# Nanobody substitutions against Legionella VirK

Target, the VirK protein from Legionella: MKKSIAFCMFVALNVQAAPLASYEQIVEAVHNGLGIRYVVDWDLCKTSVPEIPPEFSSSYTPDNVIISKKGMLASRGMTYTHEIRQAPGLGPVNQAYVYMLDNNNVLKVINRFLDPVTNIEKMKAVEATCVLGEGVKVFSIA

Starting nanobody, with both chains numbered sequentially: QVQLVETGGGLVQPGGSLRLSCTASGFTFRLYAMTWYRQAPGKQRELVAVINSDGSDTNYTDSVRGRFTISRDNTKNMVYLQMNSLKPEDTAVYYCNVYGSNSWGQGTQVTVSS

Here is the predicted structure of the unmutated complex.
Amino acid sequence: MKKSIAFCMFVALNVQAAPLASYEQIVEAVHNGLGIRYVVDWDLCKTSVPEIPPEFSSSYTPDNVIISKKGMLASRGMTYTHEIRQAPGLGPVNQAYVYMLDNNNVLKVINRFLDPVTNIEKMKAVEATCVLGEGVKVFSIA
Amino acid sequence: QVQLVETGGGLVQPGGSLRLSCTASGFTFRLYAMTWYRQAPGKQRELVAVINSDGSDTNYTDSVRGRFTISRDNTKNMVYLQMNSLKPEDTAVYYCNVYGSNSWGQGTQVTVSS
């Protein structure tokens, strides 16, 4: 009797995370203890300063998410940056930002640009409105 | 190109008043906080006053608080400094600037002397 040696070949699967399709899916992910990550193409969003086009994409992974009973999922943060792409030469800022996703799948983002020493706004706050699946994607994080 | 033109300086007696004007061009003025700086002979340039983009928030260095008022007119691209109760130590060249920028005008001389 000839016994064949089975060669087990492991195939590496390429897994691409799919974005969450709705506010409801995002809330469900958060209630199940998952984190979320925003990926925004700012050129696909409506901004409060259309005369200064963004010309970039970015991501934001909030440390904390607040879900209100009024159908709002909110996160906020602050980051030090040496320069603002839309306003070169403004010098360093603390960029304070709020992300607010509503139950109509609309993301509103407010960016404030504060002087790190005096806390005075160096530039008018920029608001952007993005539609989930158009200008913004949201992924769950295990 | 950012351009800043300061006017309104002059010679005034102690206790007098002056109003400085700054005309700004070459950028979207209404979006930016504006400042006044001053430089006395032999001293470093110092911040005097700041006004945010829509004029809703202002701040002053302690030595001028209550005597100087910064204001702006976004329809005319102008920023102003009303200087009251002037003292000899207010003698300096005054400059307006976009907050945090390195673009400077020629300034306007203020001299407070009897």
């Amino acid at each position: 009797m000839k016994k064949s040696i089975a060669f087990c070949m492991f195939v590496a699967l390429n897994v691409q995370a799919a974005p969450l399709a709705s506010y409801e899916q995002i809330v469900e992910a958060v209630h199940n203890g998952l984190g979320i990550r925003y990926v925004v193409d700012w050129d696909l969003c409506k901004t409060s300063v259309p005369e200064i086009p963004p010309e970039f994409s970015s991501s934001y992974t909030p440390d904390n998410v607040i879900i209100s009973k009024k159908g709002m999922l909110a996160s906020r943060g602050m980051t030090y940056t040496h320069e603002i792409r839309q306003a070169p030469g403004l010098g360093p800022v603390n960029q304070a930002y709020v992300y607010m996703l509503d139950n109509n799948n609309v993301l509103k983002v407010i960016n404030r640009f504060l002087d790190p020493v005096t806390n005075i706004e160096k530039m008018k706050a920029v608001e952007a409105t993005c539609v989930l699946g158009e200008g913004v994607k949201v992924f769950s994080i295990a | 190109q950012v351009q800043l033109v300061e006017t309104g300086g002059g010679l005034v007696q102690p206790g007098g008043s002056l109003r400085l004007s700054c005309t700004a061009s070459g950028f979207t003025f209404r979006l930016y906080a504006m400042t006044w700086y001053r430089q006395a002979p032999g001293k470093q340039r110092e911040l005097v006053a700041v006004i945010n983009s829509d004029g809703s928030d202002t701040n002053y260095t302690d030595s001028v608080r209550g005597r100087f008022t910064i204001s702006r007119d976004n329809t005319k691209n102008m920023v102003y400094l009303q200087m009251n109760s002037l003292k000899p130590e207010d003698t300096a060249v005054y400059y307006c600037n976009v907050y945090g920028s390195n673009s400077w005008g020629q300034g306007t001389q203020v001299t407070v002397s009897s």

All structures and binding outcomes here were estimated by computation, and none has been measured.

## Positions across the CDR loops

Trial 1 made R30G/G100R in the starting design, the initial reference, and the predicted complex held about as well as before. Binder R30 in CDR1 had formed a salt bridge with target E51 while lying near the like charge of target K124. Glycine gave up both, and binder L31 lost target V49 as binder D57 gained target I120. In CDR3, G100 had only grazed the target, and R100 found no lasting partner. Gains and losses may have cancelled, and neither substitution was kept.

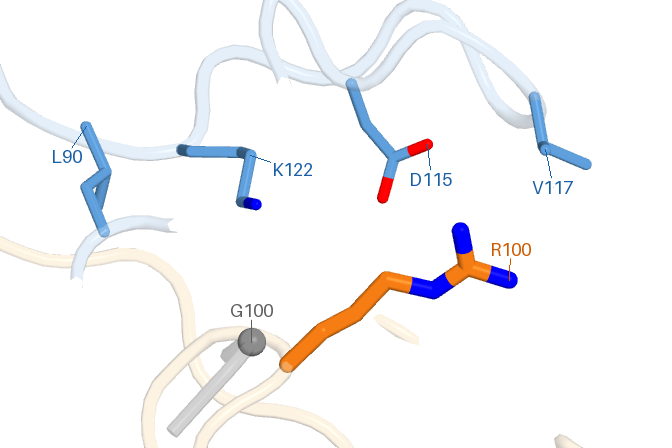
G100R near target L90, D115, V117 and K122, with the old side chain in gray, the new one in orange and target residues in blue. These views use one predicted model apiece and draw its polar contacts as dashes; only those that persist from model to model count as bonds in the text.

Trial 2 was N59Y in CDR2, and its predicted effect was a much tighter hold on the target. The asparagine had rested against target I120 alone. Tyrosine covered both I120 and target T118, and binder D57 also settled against I120. A broad aromatic ring probably buried these branched side chains better than a small polar amide could. The N59Y design became the reference.

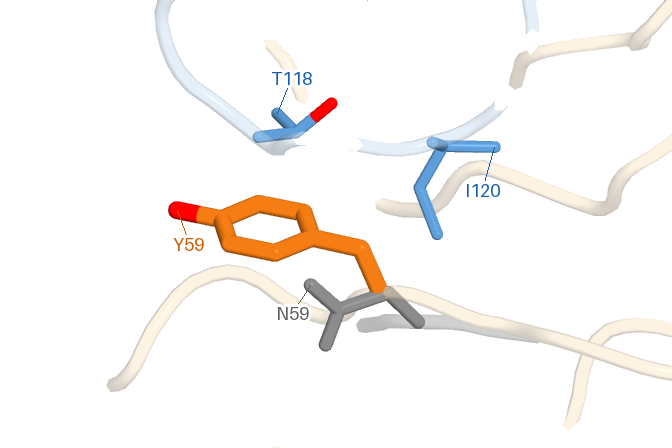
N59Y beside target T118 and I120.

In trial 3, with L31E installed in CDR1, the nanobody was predicted to be an inferior binder. Leucine had lain against target I52 and K124. Glutamate kept the backbone hydrogen bond to K124 but lost the side-chain packing, and the salt bridge from binder R30 to target E51 also disappeared. A carboxylate was probably a poor fit near hydrophobic I52 and acidic E51, and it was not kept.

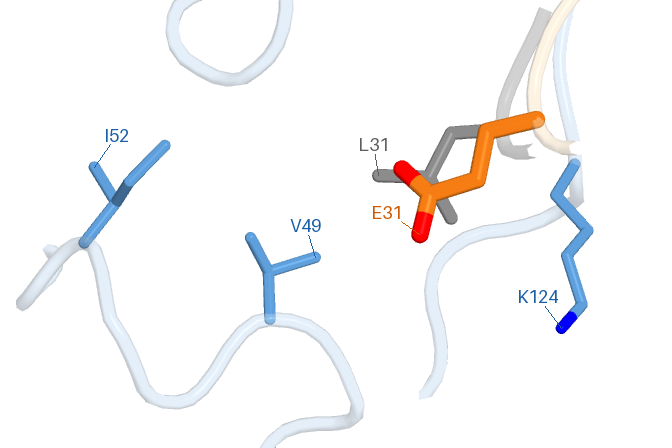
L31E with target V49, I52 and K124.

## CDR2 and position 33 of CDR1

Trial 4 tested S53Q in CDR2, and the variant's modelled grip was far looser than the reference's. Glutamine lay against target K124 just as serine had, while binder Y32 lost touch with target A87. These contacts did little to explain so large a drop, although the site may have lacked room for a longer side chain. Serine stayed.

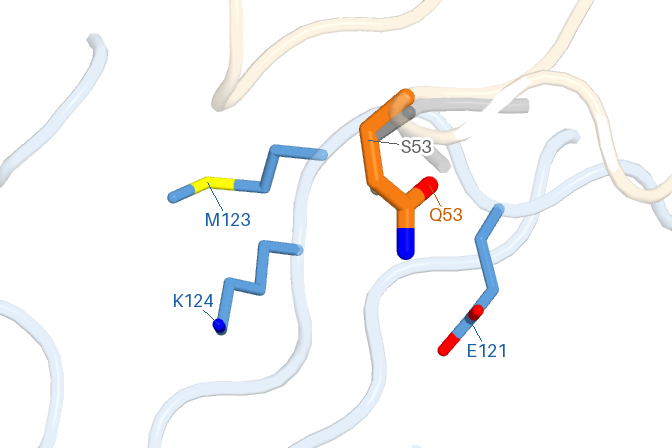
S53Q with target E121, M123 and K124.

In terms of predicted binding, Y59K in trial 5 was a large step backward. Lysine still reached target I120 but no longer covered target T118. Binder D57 also lost I120 and binder Y32 lost target L90, although binder Y99 picked up I120. Like the original asparagine, a flexible, charged chain apparently could not supply the flat surface of the ring, so Y59 remained.

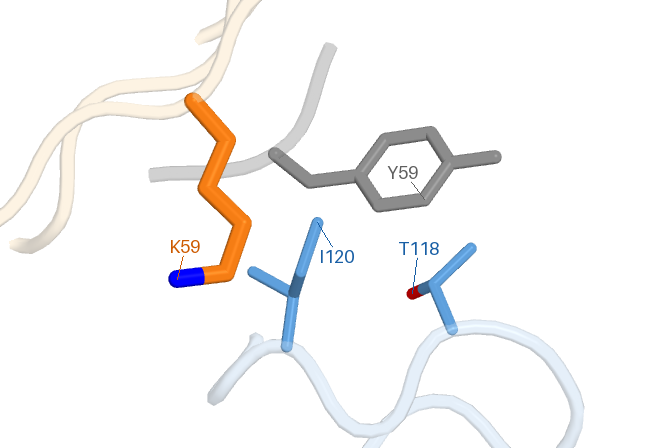
Y59K beside target T118 and I120.

The N52Q variant of trial 6 was built from the reference and was computed to be much the weaker binder. Binder N52 in CDR2 had only brushed target I120 and E121. Glutamine packed against E121 and hydrogen-bonded to its backbone, and binder Y99 gained I120. However, binder L31, D57 and Y59 lost target I52, I120 and T118, respectively. The longer amide seemed to win its hydrogen bond at the expense of packing elsewhere, and it was dropped.

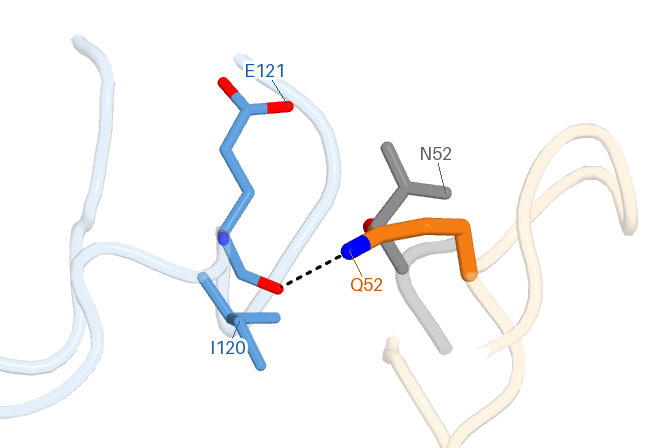
N52Q beside target I120 and E121.

Trial 7 introduced A33G in CDR1, which left the predicted complex about as stable as before. Removing the methyl group ended this position's packing against target K122, but the backbone hydrogen bond to K122, which needed no side chain, survived. Binder Y99 gained target I120 and E121, while binder Y32 lost target A87. The methyl appeared dispensable, and the reference was unchanged.

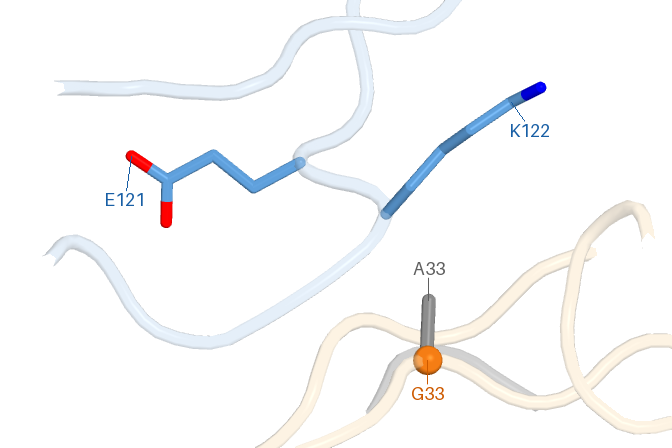
A33G beside target E121 and K122.

The change in trial 8 was S53Y, and the predicted hold on the target was looser. Tyrosine met target K124 as serine had and added no new partner, while binder Y32 again lost target A87. Both larger residues tried here therefore fared worse than serine, which was retained. Size alone was not the explanation, since the bulkier tyrosine cost less than glutamine.

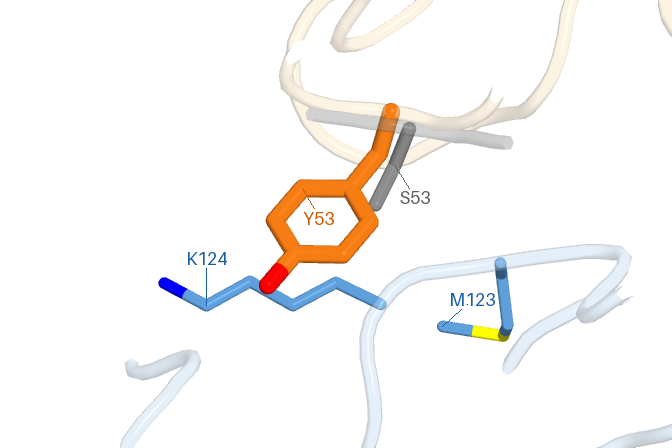
S53Y beside target M123 and K124.

With T58W installed in CDR2 for trial 9, the nanobody was expected to be a roughly equivalent binder. Threonine and tryptophan each made only glancing contact with target I120, so the large ring apparently had little to cover, unlike its neighbour at position 59. Binder Y32 lost target A87 here too, suggesting that this contact mattered little. T58W was not carried forward.

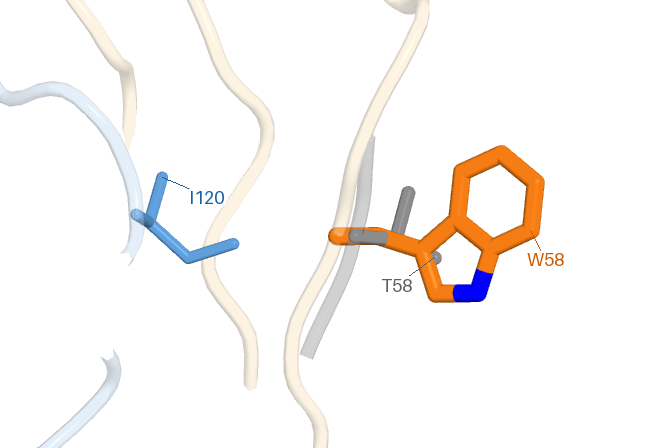
T58W near target I120.

## CDR1 and position 53 of CDR2

Trial 10 combined R30I/L31E, and the variant's predicted grip was looser than the reference's. I30 could not form the salt bridge to target E51 and only skimmed target K124. E31 kept the backbone hydrogen bond to K124, but lost leucine's packing against target I52 and K124 and brought a negative charge close to E51. The result resembled that of L31E alone, so glutamate could have accounted for it. Neither substitution was kept.

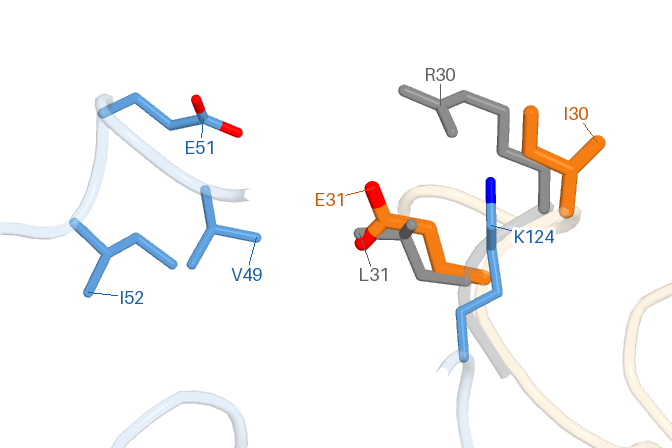
R30I/L31E with target V49, E51, I52 and K124.

For predicted binding, L31R in trial 11 was neither a gain nor a loss. Arginine gave up target I52 but lay against target V49 and K124, keeping the backbone hydrogen bond to K124 and adding a further bond to that backbone. Binder V98 gained target L90, while the R30 salt bridge and the Y32 contact with target A87 were lost. Arginine's long hydrocarbon stem probably replaced some of leucine's packing, which glutamate had not done. L31 stayed in the reference.

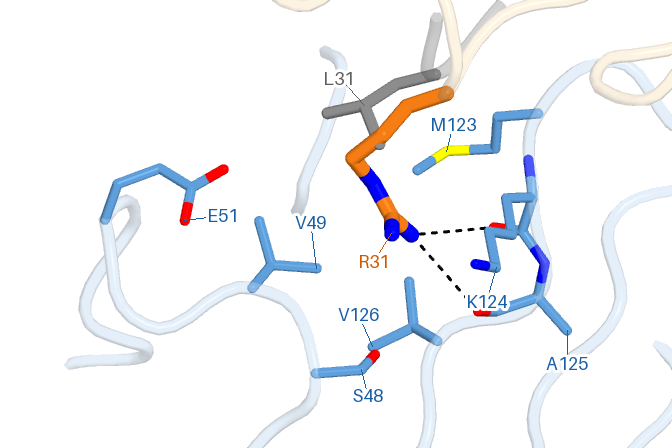
L31R with target V49, E51, K124 and neighbouring residues.

Trial 12 built Y32G/S53D from the reference, and it was predicted to be by far the weaker binder. Binder Y32 had lain against target A87, L90 and M123, and binder S53 against target K124. The variant could not be placed reliably on the target, so its contacts were unknown. Removing a ring from that hydrophobic patch was a plausible cause, but other replacements of S53 had also hurt, and the effects could not be separated. The pair was discarded.

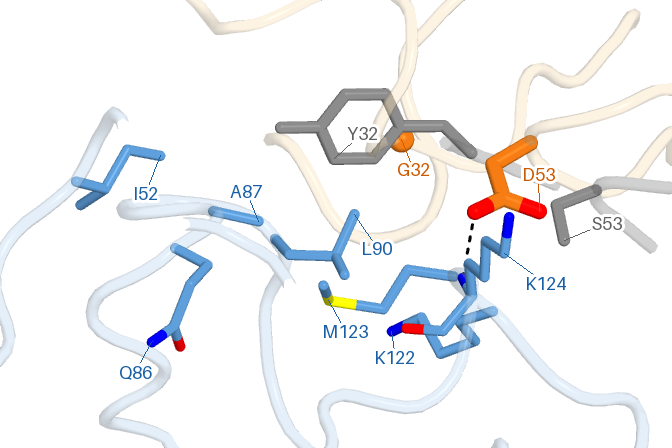
Y32G/S53D with target A87, L90, M123, K124 and nearby residues.

Owing to R30L/Y32E in trial 13, the predicted complex weakened greatly. Again, no dependable binding arrangement emerged. Leucine could not replace the salt bridge from binder R30 to target E51, and glutamate put a charge where binder Y32 had met target A87, L90 and M123. Because the salt bridge had been lost without net harm in trials 1 and 11, Y32E was the likelier cause, though it was never tested alone. The reference stood.

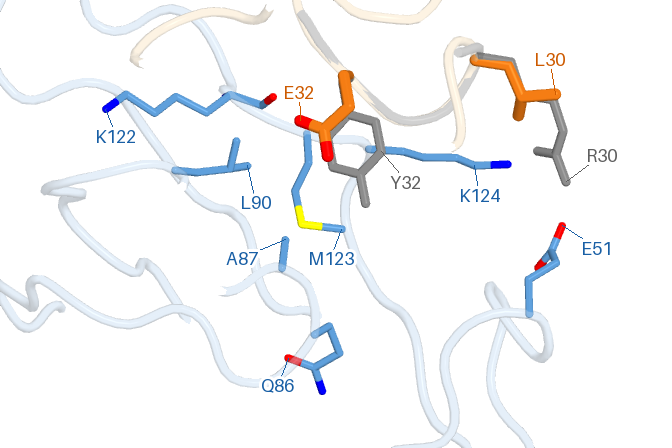
R30L/Y32E laid onto the reference's pose, with target E51, A87, L90, M123 and nearby residues.

## CDR3 together with CDR1

Trial 14 paired A33G/Y99T, and the predicted effect was a far tighter hold. Binder Y99 in CDR3 had hydrogen-bonded to target D115 and T118 and packed against D115 and target K122. The smaller threonine only brushed D115, K122 and target L90. G33 kept its backbone hydrogen bond to K122 without alanine's packing, binder L31 gained target E51, and binder Y32 lost target A87.

Since A33G alone had been neutral, the gain probably came from Y99T or from the combination. The contacts did not explain it, although removing bulk may have let the loops seat more comfortably. This design, which also carried N59Y, became the reference.

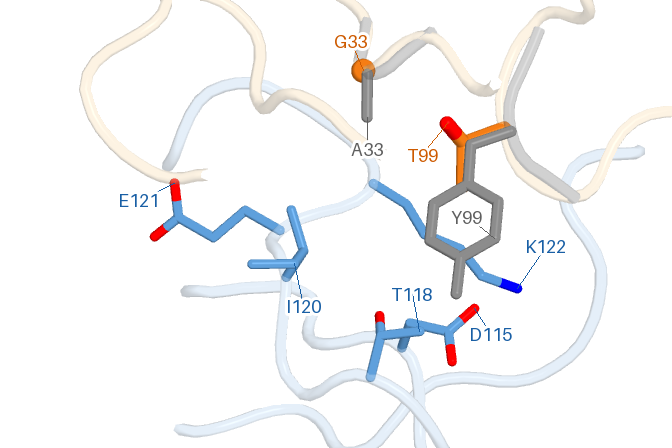
A33G/Y99T with target D115, T118, I120, E121 and K122.

With L31Y/T99V installed in trial 15, the nanobody was predicted to be a greatly inferior binder. Y31 kept all of leucine's contacts, reached target V49 and hydrogen-bonded to target E51. V99 pressed against target K122, which threonine had only grazed. The added contacts gave no account of the loss. Either the ring's bulk or the removal of threonine's hydroxyl could have been responsible, and neither substitution was kept.

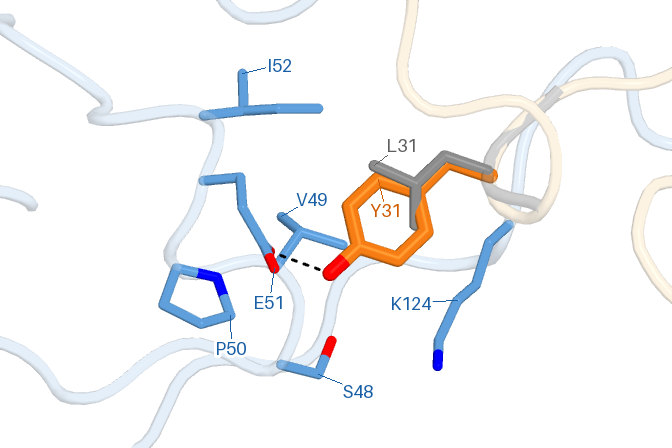
L31Y with target V49, E51, I52, K124 and neighbouring residues.

Trial 16 made T99D/N102T in CDR3, and the variant's computed grip was much looser than before. D99 lay against target K122 but placed its negative charge near target D115. Binder N102 had lightly touched target G89, whereas T102 made no persistent contact. Repulsion from D115 was a reasonable explanation, but a contribution from N102T could not be excluded. Both were dropped.

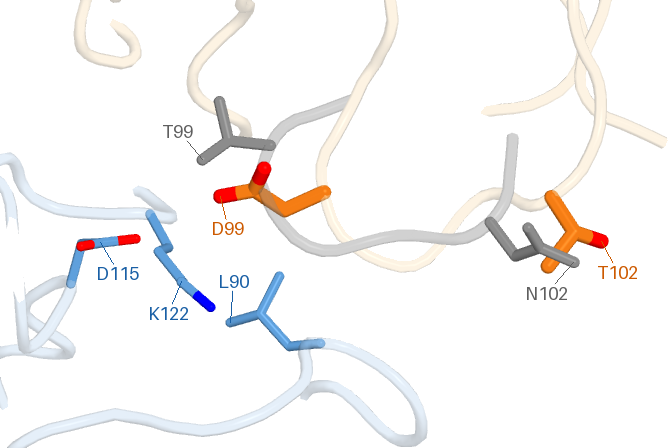
T99D/N102T with target L90, D115 and K122.

## The resulting complex

The best design overall was A33G/N59Y/Y99T from trial 14. It had a confidently modelled interface and was predicted to bind far better than the starting nanobody.

Its sequence: QVQLVETGGGLVQPGGSLRLSCTASGFTFRLYGMTWYRQAPGKQRELVAVINSDGSDTYYTDSVRGRFTISRDNTKNMVYLQMNSLKPEDTAVYYCNVTGSNSWGQGTQVTVSS

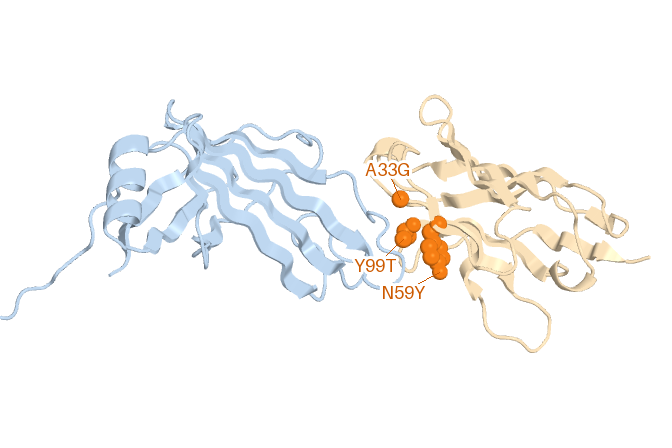
The whole final complex, with the target in pale blue, the binder in pale orange and the side chains that differ from the start as orange spheres.

## What VirK wants from a binder

The predictions favored a binder that followed the target segment from T118 to K124. An aromatic side chain at binder position 59 covered target T118 and I120, with binder V50 and D57 also against I120. The backbones of binder positions 31 and 33 hydrogen-bonded to target K124 and K122. Leucine at 31 supplied packing around target I52, though arginine was tolerated, and Y32 covered target L90 and M123. The salt bridge from binder R30 to target E51 appeared less important.

Elsewhere on the binder, the predictions favored compact residues: asparagine at 52, serine at 53, and threonine at 99 together with glycine at 33. They disfavored glutamate at 31, lysine at 59, and the longer side chains tried at 52 and 53. Replacing Y32 or T99 and placing tyrosine at 31 also looked risky, although those substitutions were only seen in pairs. Extra hydrogen bonds or contacts did not by themselves improve predicted binding.